# Minibinder design against a PD(D/E)XK endonuclease domain

The target is a PD(D/E)XK endonuclease domain-containing protein.

Target sequence: MEIAKPEVDSQGYDVIAEENGVVRHIQLKAAKVGATTPSQKIHVGLASKPSGCVVWVYFDETTLRLGPFLFFGSAPGDPLPSIEKLKIAKHTKANAEGRKTERPAIRIVTKGDFETYGTIDELYHALFVRA

Starting binder sequence: DERVAYALAYVFALIQFFLAVRGEPSERVRELVRELAEQALEKLGDAVSEELRRRVRRRVDEILAR

Modelled complex:
């Protein structure tokens, strides 16, 4: 597995990895075990990346273990699933009229849109092993 | 500290991606994994206690021993 790390933003990491002839652009998100966060924000540009996907990993601060791993993506080599019908994120600050305006480049993917894997080996298979 | 927890989550995720391969990692891969962990600890600096540094290093050793 070869990995290149692009610049990190405050909401997660973008990871570019290649394995078995599959290039994945992974938006890596994290939560602590027990967190109740219901969704993740993604940039629409992920749809144009090679086999773009989101991996949302839970982290146990006590054991330093990862899992479960939530995955939003297509089969290896295929682009991100359609995001056209997903909810558009809104700015956190209201405008002068007291309304929060839309962030049209940002979509909300709910937890129910993710597939859940218990192990890193299951996630690896979903990322890189063609059927 | 929430920031420390998230930074560690990302480092361990990267480590596990390096190691989520078909078989035993080479010594070069093991060396890179240890370096990645040390760089993360150095970047976090004084935000990480010495106890937490030891726990991180121990967890890395456990991962590499699989």
């Amino acid at each position: 597995m070869e990995i290149a790390k692009p610049e990190v933003d405050s909401q997660g990491y973008d990871v570019i990895a290649e394995e078995n002839g599959v290039v994945r652009h992974i938006q890596l998100k994290a939560a602590k075990v027990g967190a109740t966060t219901p969704s993740q924000k993604i940039h629409v540009g992920l749809a144009s990346k090679p086999s773009g996907c989101v991996v949302w990993v839970y982290f146990d601060e006590t054991t330093l273990r990862l899992g479960p791993f939530l995955f939003f993506g297509s089969a290896p080599g295929d682009p991100l699933p359609s995001i056209e019908k997903l909810k558009i994120a809104k700015h956190t600050k209201a405008n002068a009229e007291g309304r929060k305006t839309e962030r049209p480049a940002i979509r909300i993917v709910t937890k129910g849109d993710f597939e859940t894997y218990g192990t890193i080996d299951e996630l690896y298979h979903a990322l890189f092993v063609r059927a | 500290d929430e920031r420390v927890a998230y930074a560690l989550a990302y480092v361990f995720a990267l480590i596990q991606f390096f190691l989520a391969v078909r078989g035993e990692p080479s010594e070069r891969v093991r060396e890179l994994v240890r370096e990645l962990a040390e760089q993360a600890l150095e970047k976090l600096g004084d935000a990480v206690s010495e106890e937490l540094r030891r726990r991180v290093r121990r967890r890395v050793d456990e991962i590499l021993a699989r």

Every structure described here, and every gain, loss or tie, is a computed estimate rather than a measurement.

## Helix 1 and the target's nonpolar face

The first variant is Ala9Ile, in the binder's helix 1, where the alanine rests against Phe59 on a target strand. It ranks far worse than the starting design. The model finds no reliable pose, which suggests that a bulky, β-branched side chain cannot fit where the helix lies so close to the target.

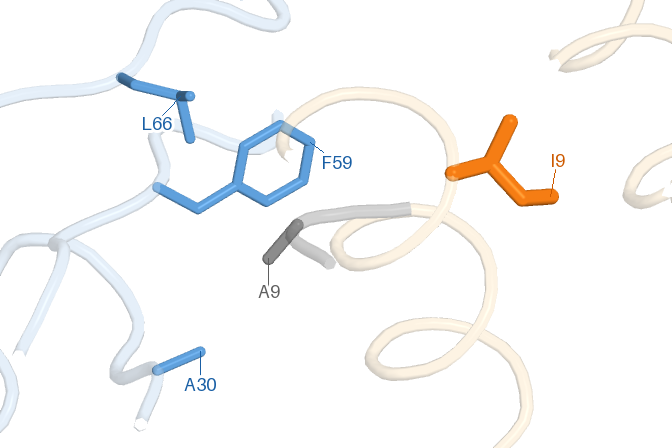
Ala9Ile laid onto the earlier design's pose near target Ala30, Phe59 and Leu66, with the old side chain gray, the new one orange and target residues blue. The close-ups each come from a single predicted structure, whose polar contacts are dashed; the discussion ignores those that don't recur across predictions.

Gln16Tyr replaces a glutamine that lies against target Leu66 and Ile120. The mutation is predicted to destabilize the complex severely, and no convincing arrangement emerges. Tyrosine can suit nonpolar neighbors, but its rigid ring may need more room than the flexible glutamine does.

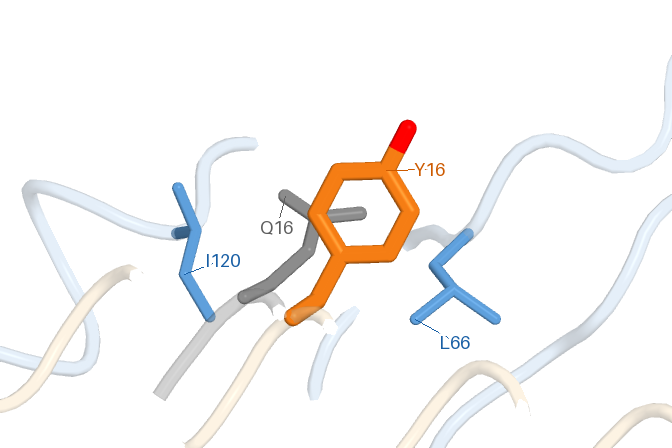
Gln16Tyr with target Leu66 and Ile120.

Binder Leu8 also leans on target Phe59, and Leu8Ile keeps its size while moving the branch nearer the backbone. The result is a far poorer predicted binder, with an uncertain placement. Shape probably matters here, since hydrophobicity hardly changes.

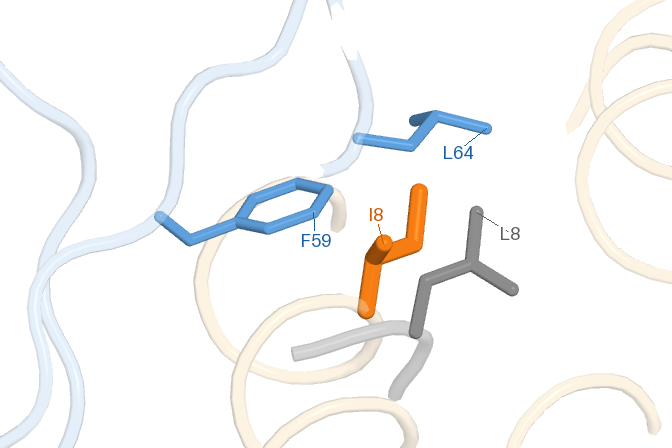
Leu8Ile beside target Phe59 and Leu64.

Phe17Val shrinks a residue that reaches target Leu28, Ile120 and Leu123. By the model, this variant is much less likely to bind. No dependable pose results; valine may be too short to fill this hydrophobic site, and it is also less favorable in a helix.

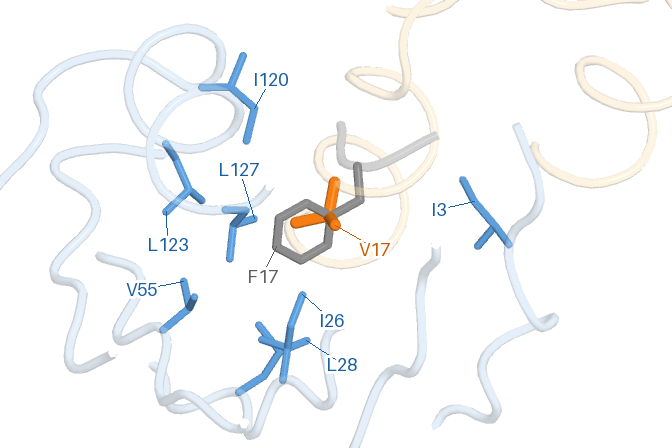
Phe17Val among target residues including Leu28, Ile120, Leu123 and Leu127.

Val21Gln + Arg22Tyr alters the end of helix 1, where the valine contacts target Met1 and the arginine only grazes it. The pair ranks worse, and the model cannot place the binder with confidence. Making position 21 polar could cost nonpolar contact, but the two effects cannot be separated.

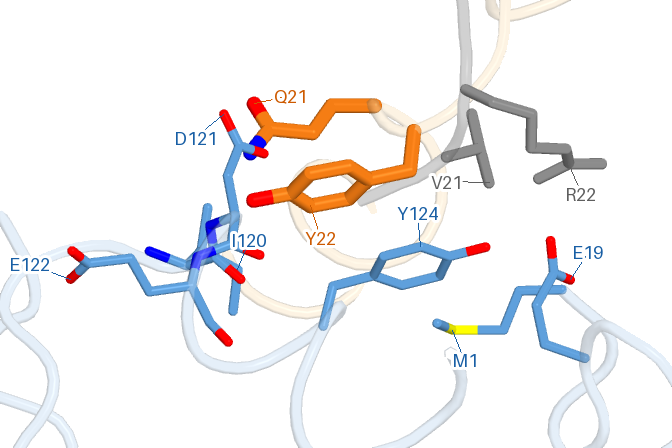
Val21Gln + Arg22Tyr laid onto the earlier design's pose, near target Met1, Glu19 and Tyr124.

Gln16Tyr + Phe17Tyr changes both the glutamine on target Leu66 and Ile120 and the phenylalanine on target Leu28, Ile120 and Leu123. Predicted binding falls sharply, with no settled pose. Burying a hydroxyl at position 17 could be costly, though Gln16Tyr alone is enough to give such a result.

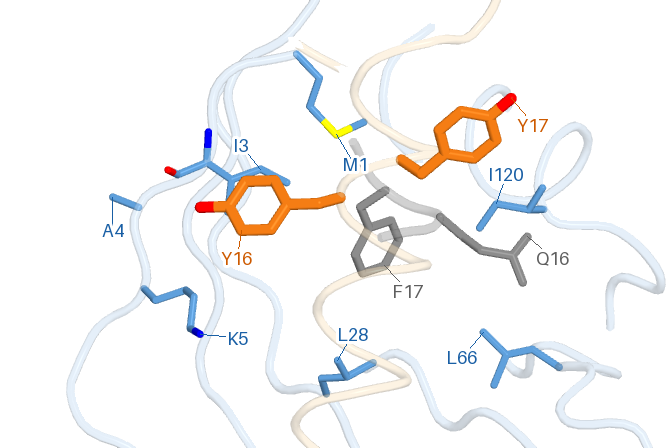
Gln16Tyr + Phe17Tyr laid onto the earlier design's pose, with target residues including Leu28, Leu66 and Ile120.

Phe12Leu removes a ring that spans target Phe59, Leu64 and Leu66. This variant ranks far below the starting design, which remains the current lead. Its binding mode is unresolved, and a plausible reason is that leucine covers less of the patch and gives up aromatic contact with Phe59.

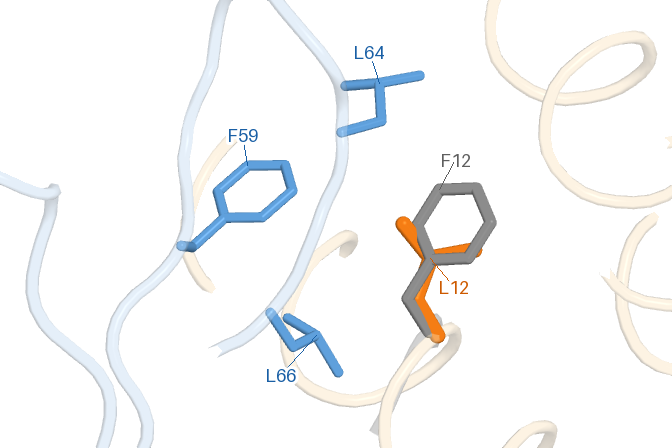
Phe12Leu against target Phe59, Leu64 and Leu66.

## Around the target's C-terminal helix

Ala20Arg lengthens a small binder residue that touches target Tyr124. It is predicted to stabilize the complex, and the variant becomes the current lead. Arg20 keeps the Tyr124 contact and adds a salt bridge to target Asp121, so its long stem and charged tip both appear well matched. Farther away, binder Tyr6 picks up target Ser10, and binder Tyr10 forms hydrogen bonds to the backbone of target Asp9 and Gly12. These changes may contribute too.

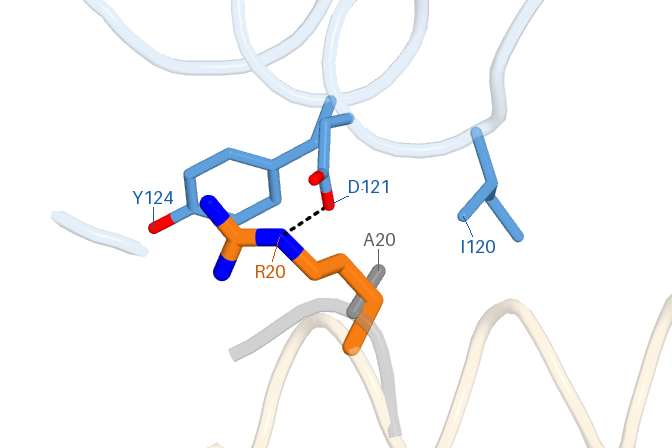
Ala20Arg with target Ile120, Asp121 and Tyr124.

Tyr6His + Phe17Leu comes next. In the current lead, binder Tyr6 sits on target Ser10, while binder Phe17 meets target Ile120, Leu127 and Phe128. The variant is a far better predicted binder, and both mutations are carried forward.

His6 now lies on target Ala30, and Leu17 contacts target Met1, Ile120 and Leu127. Binder Gln16 regains target Ile120, while binder Tyr10 loses its new backbone hydrogen bonds, so those seem dispensable. Leucine may seat the helix better than phenylalanine while keeping the reach that valine lacks, but this variant alone cannot divide the credit.

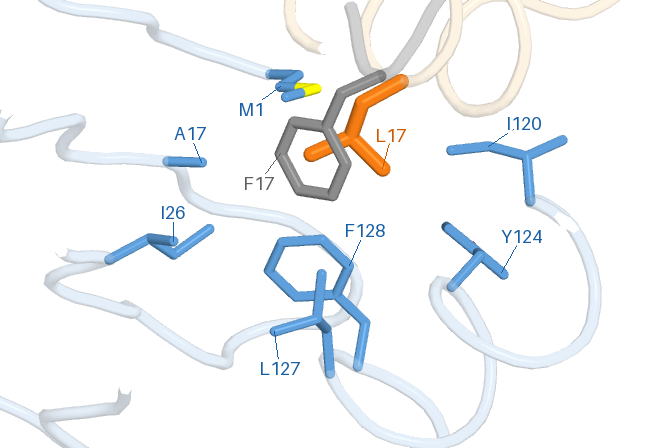
Phe17Leu with target residues including Met1, Ile120, Leu127 and Phe128.

Val21Ile slightly enlarges a side chain that now touches target Met1, Glu19 and Tyr124. The model predicts a boost in binding, making this the current lead, with His6, Leu17, Arg20 and Ile21. The isoleucine keeps Glu19 and Tyr124 and trades Met1 for target Phe128. Its extra carbon probably fills the space beside the aromatic rings more fully.

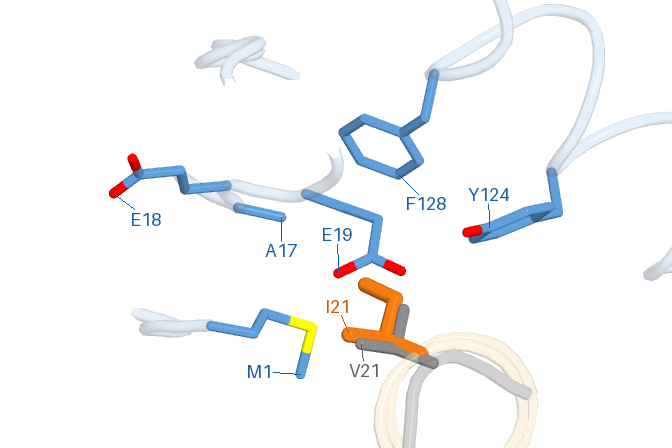
Val21Ile near target Met1, Glu19, Tyr124 and Phe128.

## The flank at target Leu64 and Arg65

Gln16Tyr + Arg59Gln involves both helix 1 and helix 3 of the binder. Gln16 contacts target Ile120. Arg59 lies along target Leu64 and Arg65 and hydrogen-bonds to the Leu64 backbone, despite the nearby positive charge of Arg65. The combination ranks far worse than the current lead and yields no trustworthy pose. Any relief of charge repulsion evidently fails to offset Tyr16, and the effect of Arg59Gln alone remains unknown.

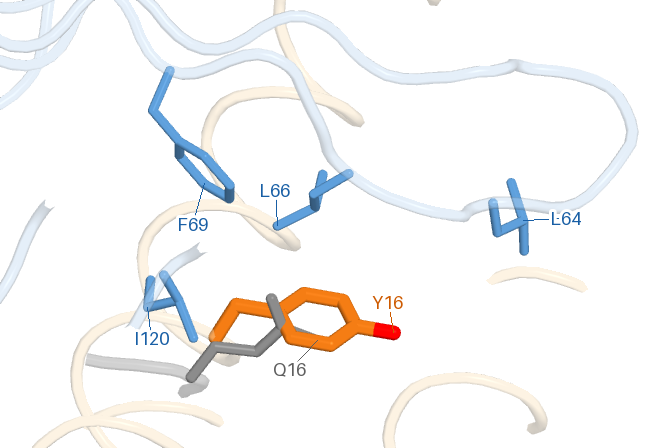
Gln16Tyr with target Leu64, Leu66, Phe69 and Ile120.

## Along the target's strands and N-terminus

His6Tyr restores the original residue at a binder position that now rests on target Ala30. The ranking is essentially unchanged, so His6 stays. Tyrosine makes the same contact, suggesting that either ring serves. It also points to Phe17Leu as the main source of the earlier large gain, although this comparison is made with Ile21 present.

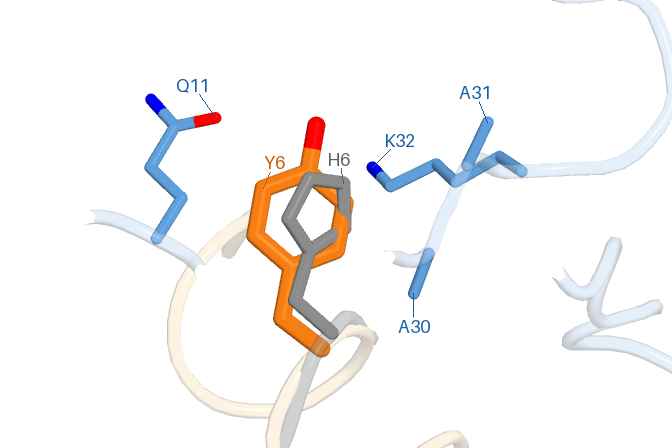
His6Tyr near target Gln11, Ala30, Ala31 and Lys32.

Ala9Ile is now made in the current lead, where the alanine still faces target Phe59. The variant is far less likely to bind, by the model. It again lacks a credible pose, so the changes elsewhere on helix 1 do not seem to have opened any room here.

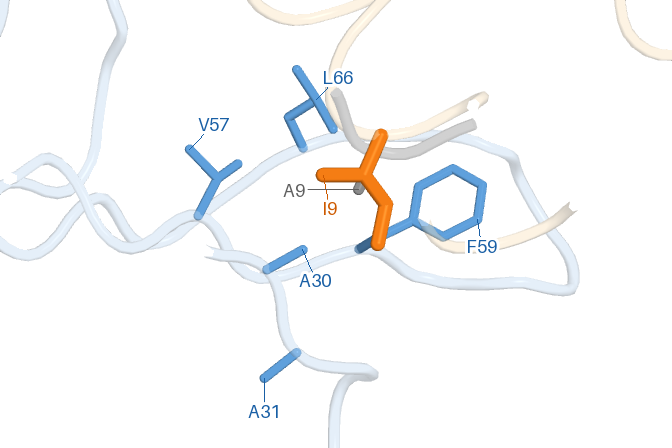
Ala9Ile with target Ala30, Ala31, Val57, Phe59 and Leu66.

Phe18Trp enlarges a binder ring that touches target Met1. Predicted binding holds about level, and the mutation is not kept. Tryptophan likewise contacts only Met1, so the added surface probably finds little to cover.

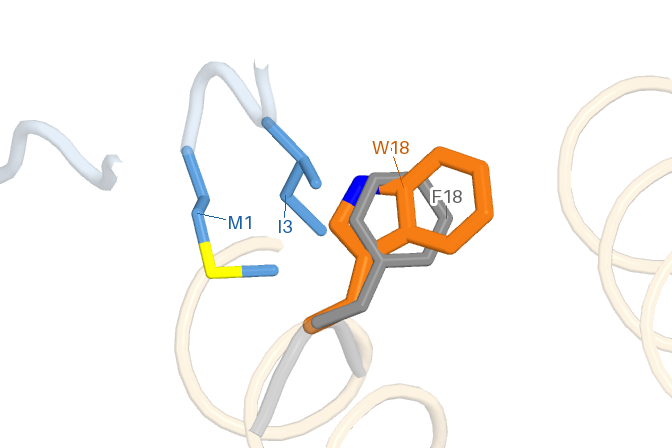
Phe18Trp beside target Met1 and Ile3.

Leu14Phe + Arg66Tyr changes a leucine nestled against target Ile3, Val15 and Leu28, along with the binder's terminal arginine, which sits near the like-charged target Arg65. The variant ranks about the same, and the current lead stands. Phe14 keeps Ile3 and Val15 but exchanges Leu28 for Met1, while Tyr66 makes no lasting contact with the target. Both mutations may be neutral, or their effects may cancel.

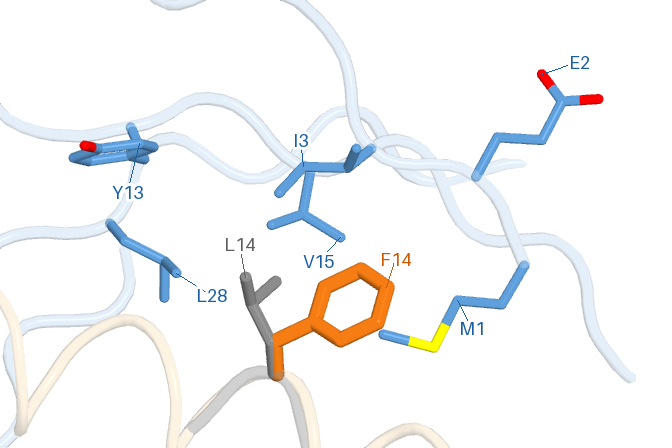
Leu14Phe with target residues including Met1, Ile3, Val15 and Leu28.

Ala5Leu + Ala9Ile enlarges binder alanines one turn apart, the first against target Lys32 and Glu61 and the second against target Phe59. The pair is predicted to diminish binding greatly, and the model settles on no pose. Ala9Ile does this by itself, so little can be concluded about Leu5.

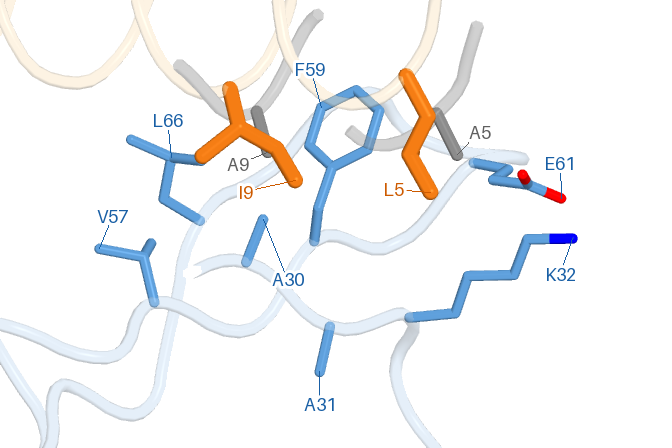
Ala5Leu + Ala9Ile with target residues including Lys32, Phe59 and Glu61.

## What this target wants from a binder

The best design carries Tyr6His + Phe17Leu + Ala20Arg + Val21Ile. It ranks far better than the starting design, and its interface is predicted with confidence.

Final binder sequence: DERVAHALAYVFALIQLFLRIRGEPSERVRELVRELAEQALEKLGDAVSEELRRRVRRRVDEILAR

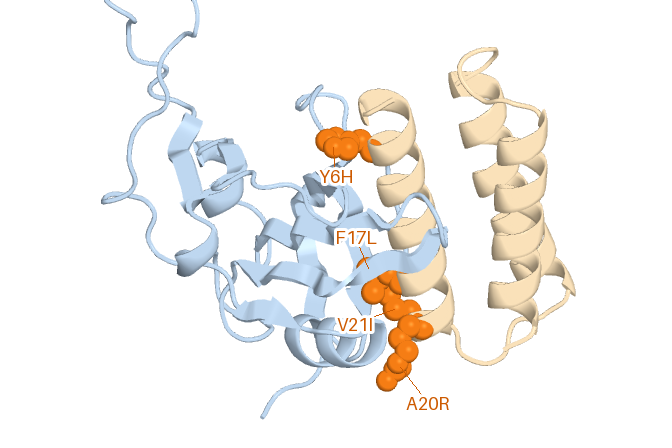
The final complex, with the target pale blue, the binder pale orange and side chains that differ from the start shown as orange spheres.

The predictions favor a helix closely fitted to the target's nonpolar face. Around target Phe59, they prefer leucine at binder position 8, a small alanine at 9 and an aromatic phenylalanine at 12. Toward the target's C-terminal helix, they favor flexible Gln16 and medium-sized Leu17 against target Ile120, Arg20 pairing with target Asp121, and Ile21 against target Tyr124 and Phe128.

Binder Tyr10 covers the target from Gly12 and Tyr13 across to Leu28, Lys29 and Ala30. From helix 3, binder Arg55 bonds to the backbone of target Glu61 and Thr62, and binder Arg59 to that of target Leu64. None of these residues is varied alone, so their importance rests on the modelled contacts.

Binder positions 6 and 18 accept either ring tried, and Phe14 is tolerated alongside Tyr66, all without predicted gain. The predictions argue against isoleucine at 8 or 9, leucine at 12, tyrosine at 16, valine at 17, and Gln21 combined with Tyr22. On this surface they reward side chains of the right length and shape more than added bulk.